A cysteine in one strand of the target, a lipocalin-like domain-containing protein from Flavobacterium, offers its backbone for hydrogen bonding with the framework of a nanobody. All structures and effects described here are computed predictions, and binding has not been measured. Residues are numbered sequentially along each chain rather than by an antibody scheme.

Target: MKKMKFVLLAAAGCLVLACDDERTTGNHDITGTYNLTAFNAPRAVDYDEDGVSSINLMEESRCFDDSRITINRDGTYILEENFISIQGTISFCDARVTKGTWTRSENSLTTTSDLDNDIVVNHYVFKTGNGMSGNTMTMITPNTSFPVRDGSGNPQSSSGTVGVTYTENPDNSY

Starting nanobody: DVQLQESGGGLVQAGGSLRLSCAASGSISDADSVGWWRQAPGKEREFVARIYRYGLIFLADSVKGRFTISIDSAENTLALQMNRLKPEDTAVYYCFARYDLSYWGQGTQVTVSS

This is the structural model for those sequences.
């Protein structure tokens, strides 16, 4: 009878400690490209001035289009953000890229930027999709700038709790 | 305080190439990032390409594989090599630099004819 080998392996239990549904292979379950599907302001904004306000600012501007996060098997990630930037009375579609490493614990994903001593740590709540929707990653950040317009239609920054959701693209799509 | 001046714009046939250059009065290597934006008539100014201080390059999806951004530290210039140009690339191209503040050039017209 093998007294210690299986007990030590079972005690290390990495497969058992992972959530044991059909997505039990750890990093493999979450790797891929996730597109931004929501940029939720703390209140509805009519930024495109069409008379319809939305909490999801992706409905108010195309500047957010093509924002995405890519989670790689080698432990690295790339975040490509497209957003509205306001400088004085001018707004424009701006973009930035952030790279670094990621780790996972149960239903959370943590990204750490490793650029030039500017360490940025972000925490996402990961949710497994069902057969009708892809996996998602959501980050909710207080005291974050979001675009609004004043009474004259000029772009302005406001501050509040912003929620962003990235939704998985299927890895097997063309 | 920082002044940026673009050059190299012009008229080119579709499929052609142009190289834009941007001269800066301040050291480009001291900026947090430098890059190119463009604005077509009736559209918002949009991101094209950016280099961060430590060499990280980011390009808009619409130009990946066609455009290359580079810095010549000796000449203190930023360049944008534009290959396989399309009519949709027609715009005023602006040089951009971010230090404590953001600075824009005056723009150079690029026109791509079919």

The nanobody's framework holds this cysteine, Cys93, through Trp37 and Arg45. Its CDR2 lies along target residues Asp94 to Lys99, while its CDR3 reaches target Gln87. Every change is made in the nanobody and compared with the running best, initially the starting sequence.

The first design, Ser102Arg, replaces a CDR3 serine whose backbone hydrogen-bonds to target Gln87. The change is predicted to impair binding severely. No reliable pose emerges, perhaps because a long, positively charged side chain cannot be accommodated here.

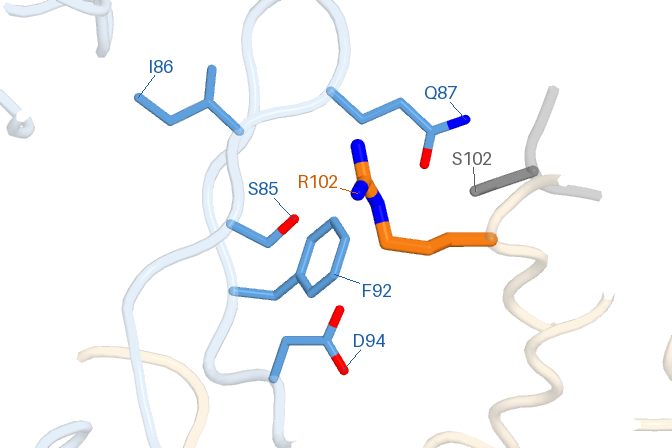
Ser102Arg near target Gln87, Phe92 and Asp94, with the old side chain gray, the new one orange and target residues blue. The close-ups each come from a single predicted structure, whose polar contacts are dashed; some don't hold up in repeat predictions, and the text doesn't count them.

Tyr54Trp/Leu56Val/Phe58Leu alters CDR2, where Tyr54 rests on target Asp116, Leu56 on Val97 and Lys99, and Phe58 on Glu80, Ala95, Arg96 and Val97. Predicted affinity is far lower. The nanobody cannot be placed with confidence; smaller side chains may leave Val97 poorly covered, although no change is isolated.

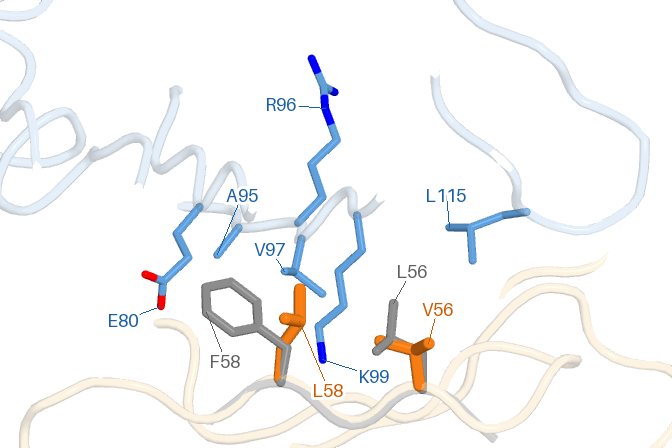
Leu56Val and Phe58Leu, overlaid on the earlier pose, near target Ala95, Arg96, Val97 and Lys99.

Ile57Thr changes a CDR2 residue with no lasting target contact. It is predicted to improve binding and joins the running best. The threonine makes no stable contact either, so the interface does not explain the gain.

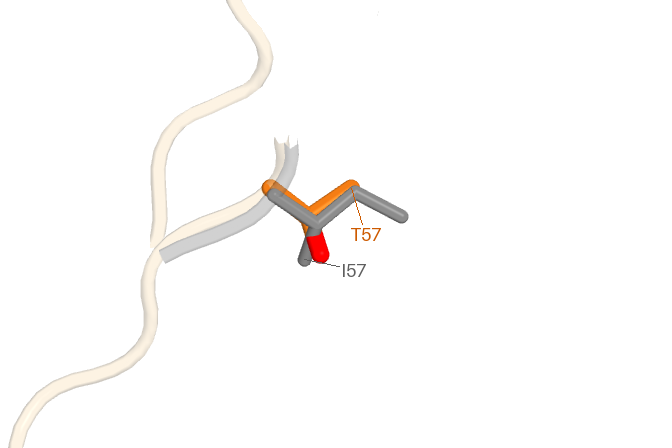
Ile57Thr, with no target residue close enough to draw.

Tyr54Met/Leu56Asp replaces the tyrosine on target Asp116 and the leucine on target Val97 and Lys99. The pair is predicted to be very harmful. The pose becomes uncertain, plausibly because a carboxylate is a poor partner for nonpolar Val97, though the methionine may contribute.

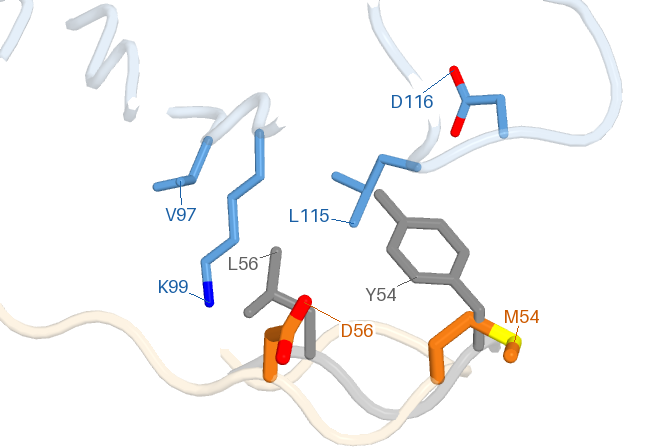
Tyr54Met and Leu56Asp near target Val97, Lys99, Leu115 and Asp116.

Phe58Leu alone removes the ring that spans target Glu80, Ala95, Arg96 and Val97. This is predicted to diminish binding. Leucine retains the Ala95–Val97 stretch but misses Glu80, suggesting that the broader ring covers this surface better.

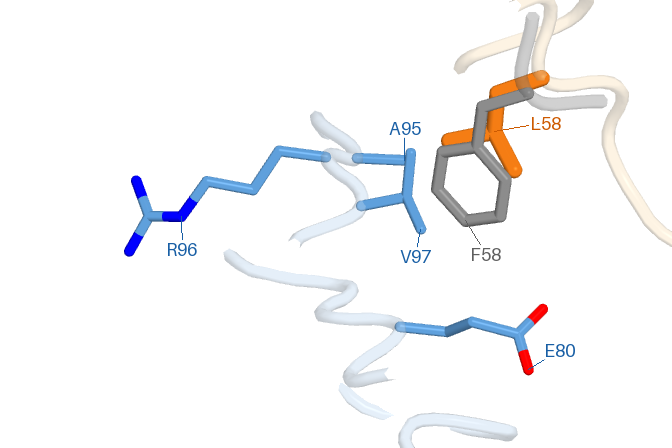
Phe58Leu beside target Glu80, Ala95, Arg96 and Val97.

In Arg50Leu/Ser102Thr, the outgoing CDR2 arginine forms a salt bridge with target Asp94, and the serine's backbone bonds to target Gln87. Predicted affinity is much lower. No dependable complex forms. Leucine cannot pair with the aspartate, a likely cost that cannot be separated from the threonine's effect.

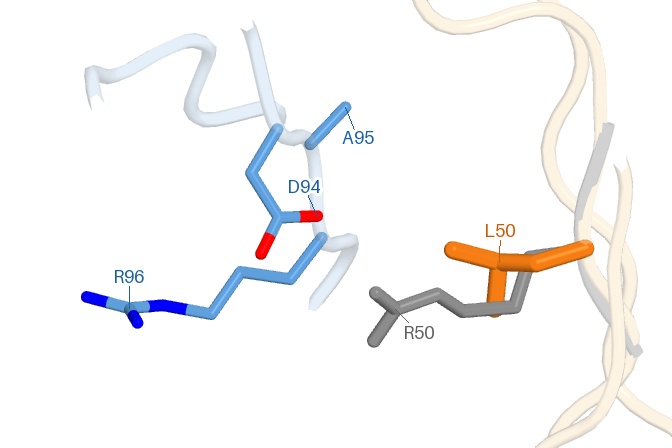
Arg50Leu, overlaid on the earlier pose, near target Asp94, Ala95 and Arg96.

Arg50Asn/Phe58Val/Ser102Leu alters the nanobody's partners for target Asp94, the Glu80 and Ala95–Val97 surface, and Gln87. The combination is predicted to impair binding greatly. Its placement is unresolved, and losing both a charge pair and a broad ring may be responsible.

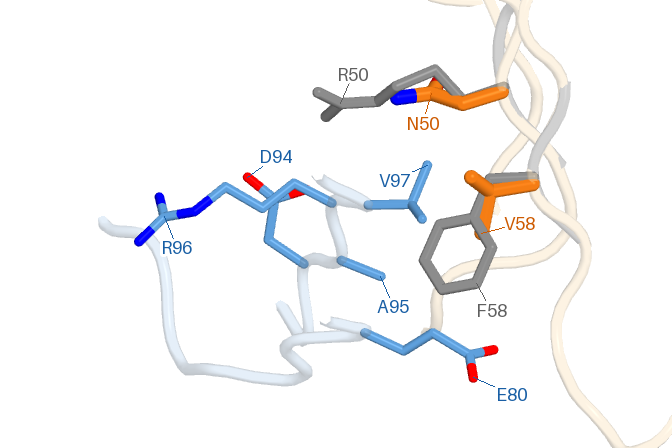
Arg50Asn and Phe58Val, overlaid on the earlier pose, near target Glu80, Asp94 and Val97.

Tyr52Glu/Phe58Thr replaces Phe58 and a CDR2 tyrosine that lies against target Arg96 and Val97 and hydrogen-bonds to the Val97 backbone. Together they are predicted to diminish binding sharply. The glutamate finds no lasting partner, the threonine only grazes Val97, and nanobody Leu56 loses its packing. The rings probably supply a fit that smaller polar groups cannot, even with target Arg96 available to an acid.

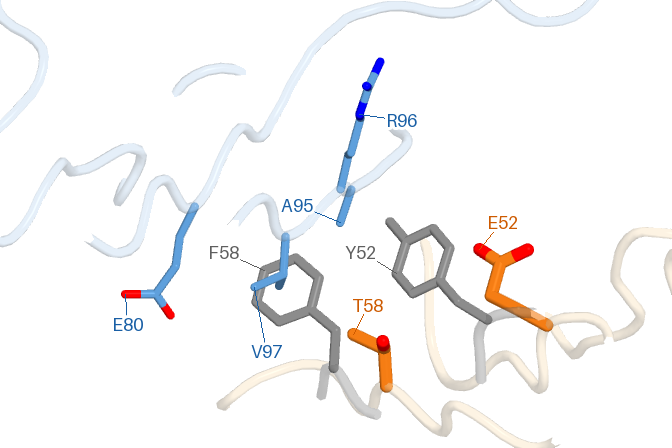
Tyr52Glu and Phe58Thr near target Glu80, Ala95, Arg96 and Val97.

Ile28Leu/Leu101Asp changes residues in CDR1 and CDR3, neither in steady contact with the target. Predicted affinity is higher, and both changes are carried forward. The new residues also lack stable contacts in this model, leaving the cause unclear.

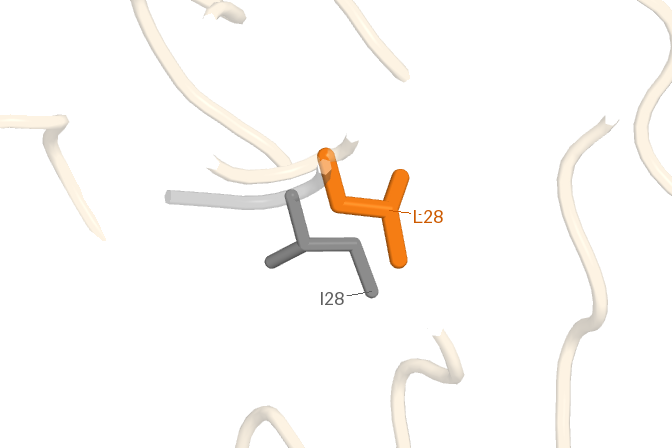
Ile28Leu, with no target residue within drawing range.

Leu56Thr replaces a leucine that rests on target Val97 in the running best. This single change is predicted to be highly harmful. The model settles on no clear pose, suggesting that the contact needs leucine's reach and nonpolar character.

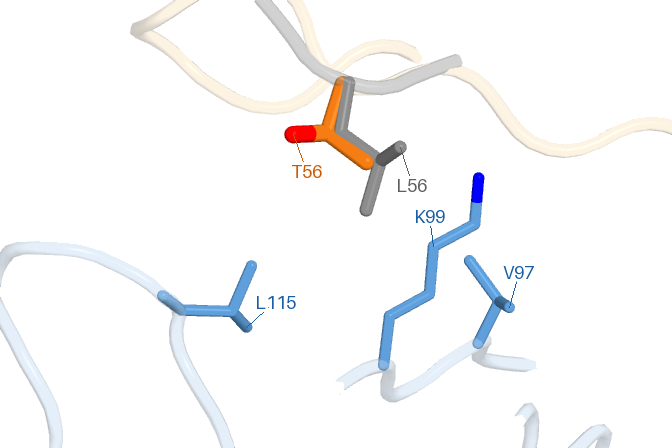
Leu56Thr, overlaid on the earlier pose, near target Val97, Lys99 and Leu115.

Tyr54Asp changes a tyrosine that has no persistent target contact in the current running best. Predicted affinity is nonetheless far lower. The aspartate makes no lasting contact either, so the reason is uncertain, but it may be repelled by the acidic target segment containing Asp116 and Asp118.

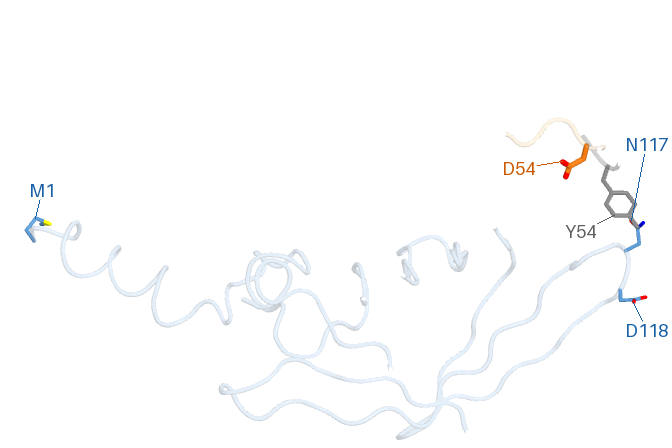
Tyr54Asp near target Met1, Asn117 and Asp118.

Arg98Tyr/Ser102Gly alters CDR3, where the arginine has no stable partner and the serine bonds to target Gln87 through its backbone. The design is predicted to boost binding and becomes the running best. Glycine preserves that bond, which needs no side chain, and Tyr98 makes no steady contact. Nanobody Tyr54 now packs against target Leu115, which may help, though neither change can be credited alone.

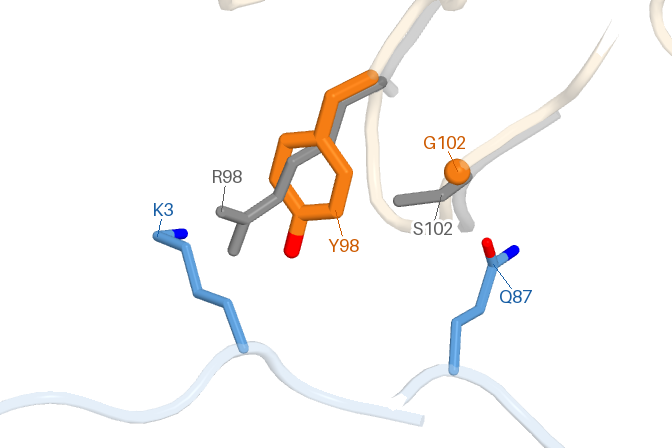
Arg98Tyr and Ser102Gly near target Lys3 and Gln87.

Arg53Ser/Leu56Val replaces a CDR2 arginine now salt-bridged to target Asp116, along with the leucine on target Val97 and Lys99. The changes are predicted to impair binding. Serine loses the bridge, and valine only brushes Val97 and Leu115, so both side chains may be too short.

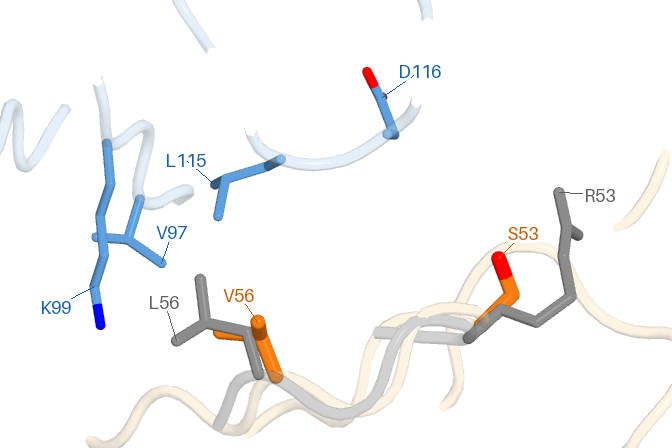
Arg53Ser and Leu56Val near target Val97, Lys99, Leu115 and Asp116.

Tyr52Trp/Asp101Tyr changes the tyrosine engaging target Arg96 and the Val97 backbone, and an aspartate that now hydrogen-bonds to target Gln87. Predicted affinity is lower. Tryptophan makes no stable contact, Tyr101 packs on Gln87 without the hydrogen bond, and nanobody Arg53 and Tyr54 disengage from the target. The larger ring at 52, lacking a hydroxyl, may displace CDR2.

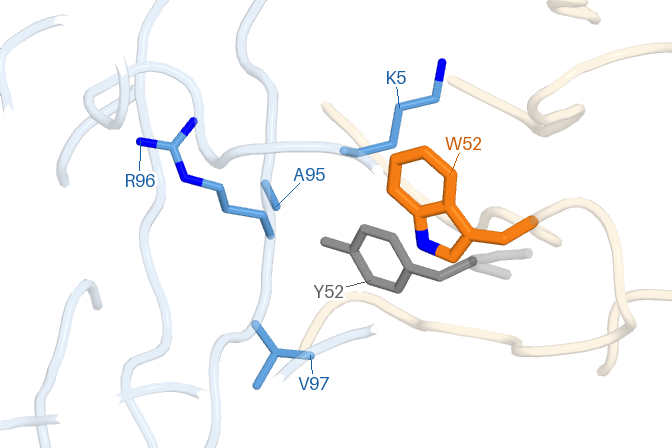
Tyr52Trp near target Lys5, Ala95, Arg96 and Val97.

Tyr52Arg/Phe58Ser removes both rings lying against target Arg96 and Val97. The design is predicted to diminish binding severely. No credible pose remains; arginine probably repels Arg96, while serine offers little packing surface.

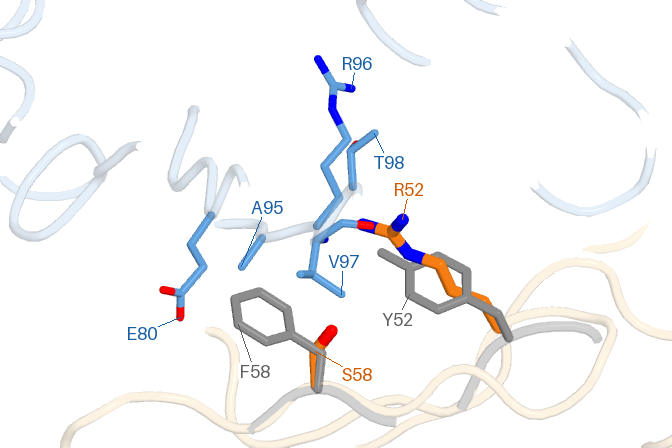
Tyr52Arg and Phe58Ser, overlaid on the earlier pose, near target Glu80, Arg96 and Val97.

Phe58Leu/Tyr98Ser again replaces the ring on target Glu80 and Ala95–Val97, together with a CDR3 tyrosine lacking steady contacts. The pair is predicted to be harmless but brings no gain, and the running best stands. Leucine again misses Glu80, Ser98 finds no partner, and nanobody Tyr52 and Arg53 lose their contacts. New framework contacts, Glu44 with target Ser61 and Arg62 and Trp104 with target Ile90, may compensate, so the cost of Phe58Leu appears to depend on context.

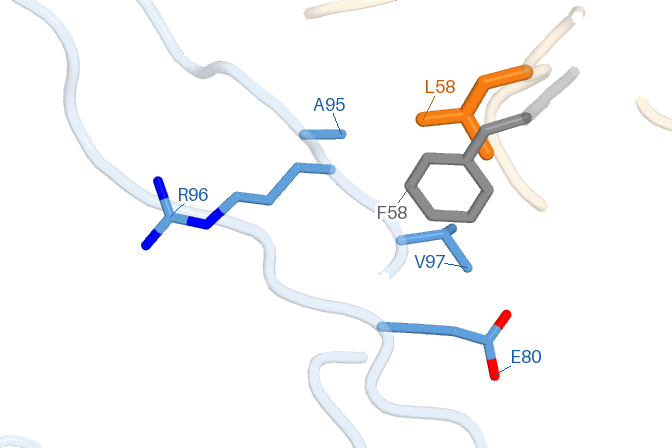
Phe58Leu near target Glu80, Ala95, Arg96 and Val97.

Tyr54His/Phe58Val/Phe96Ser replaces the tyrosine on target Leu115 and Asp116, the ring spanning target Glu80 to Val97, and a CDR3 phenylalanine that grazes target Gln87. The combination is predicted to be harmful. His54 and Ser96 make no lasting contact, Val58 reaches only Val97, and nanobody Gly102 loses its bond to Gln87. Reduced packing is a plausible cause.

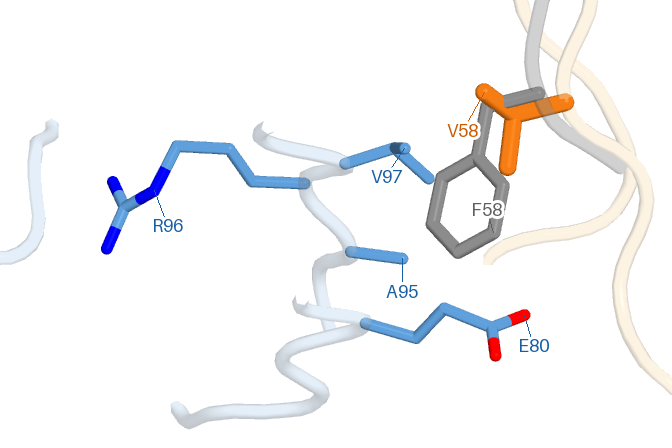
Phe58Val beside target Glu80, Ala95, Arg96 and Val97.

Thr57Ser/Phe96Leu/Gly102His changes residues that lightly touch target Val97 and Gln87, respectively, and the glycine whose backbone bonds to Gln87. The design is predicted to improve binding, and all three changes are kept. Ser57 and Leu96 have no steady contacts, whereas His102 retains the backbone bond and adds packing on target Gln87 and Phe92. Its compact, largely neutral ring may fit where arginine does not, although its contribution is not isolated.

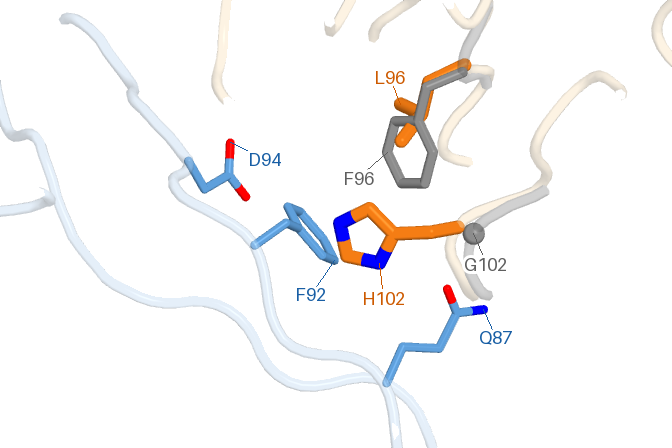
Phe96Leu and Gly102His near target Gln87, Phe92 and Asp94.

This design is the best overall, with a confidently modelled interface and a predicted affinity far above that of the start. It carries Ile28Leu/Ile57Ser/Phe96Leu/Arg98Tyr/Leu101Asp/Ser102His.

Final nanobody: DVQLQESGGGLVQAGGSLRLSCAASGSLSDADSVGWWRQAPGKEREFVARIYRYGLSFLADSVKGRFTISIDSAENTLALQMNRLKPEDTAVYYCLAYYDDHYWGQGTQVTVSS

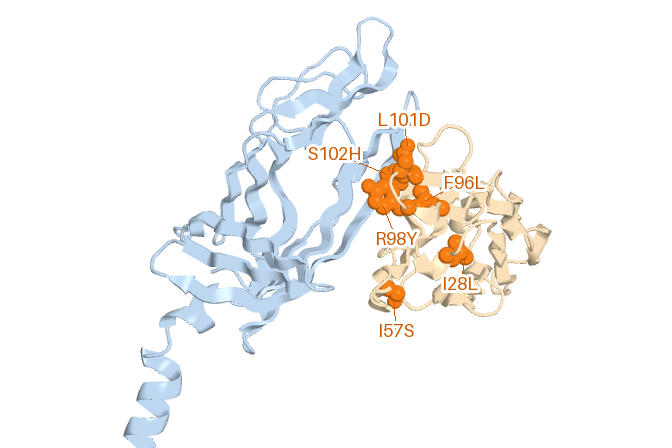
The final complex, with the target pale blue, the nanobody pale orange and side chains that differ from the start as orange spheres.

The predictions favor a binder that follows the target strand from Ser91 to Lys99. Nanobody framework residues Trp37, Glu44, Arg45, Phe47 and Trp104 surround target Phe92 and Cys93, although they are never varied. In CDR2, the models favor arginines at 50 and 53 for target Asp94 and Asp116, tyrosine at 52 for the Val97 backbone, and tyrosine at 54 beside Leu115. They also favor leucine at 56 and phenylalanine at 58 to cover the surface around Val97. In CDR3, target Gln87 is well served by aspartate at 101 and by the backbone at 102, where histidine also reaches Phe92.

The clearest changes to avoid, each predicted to be very harmful alone, are arginine at 102, aspartate at 54 and threonine at 56. Small polar residues at 58 and replacements of Arg50, Tyr52 or Arg53 are also disfavored, though only tested in combinations. Every predicted gain leaves the main CDR2 contact residues intact and comes from changes in CDR3 or at the margins of the interface.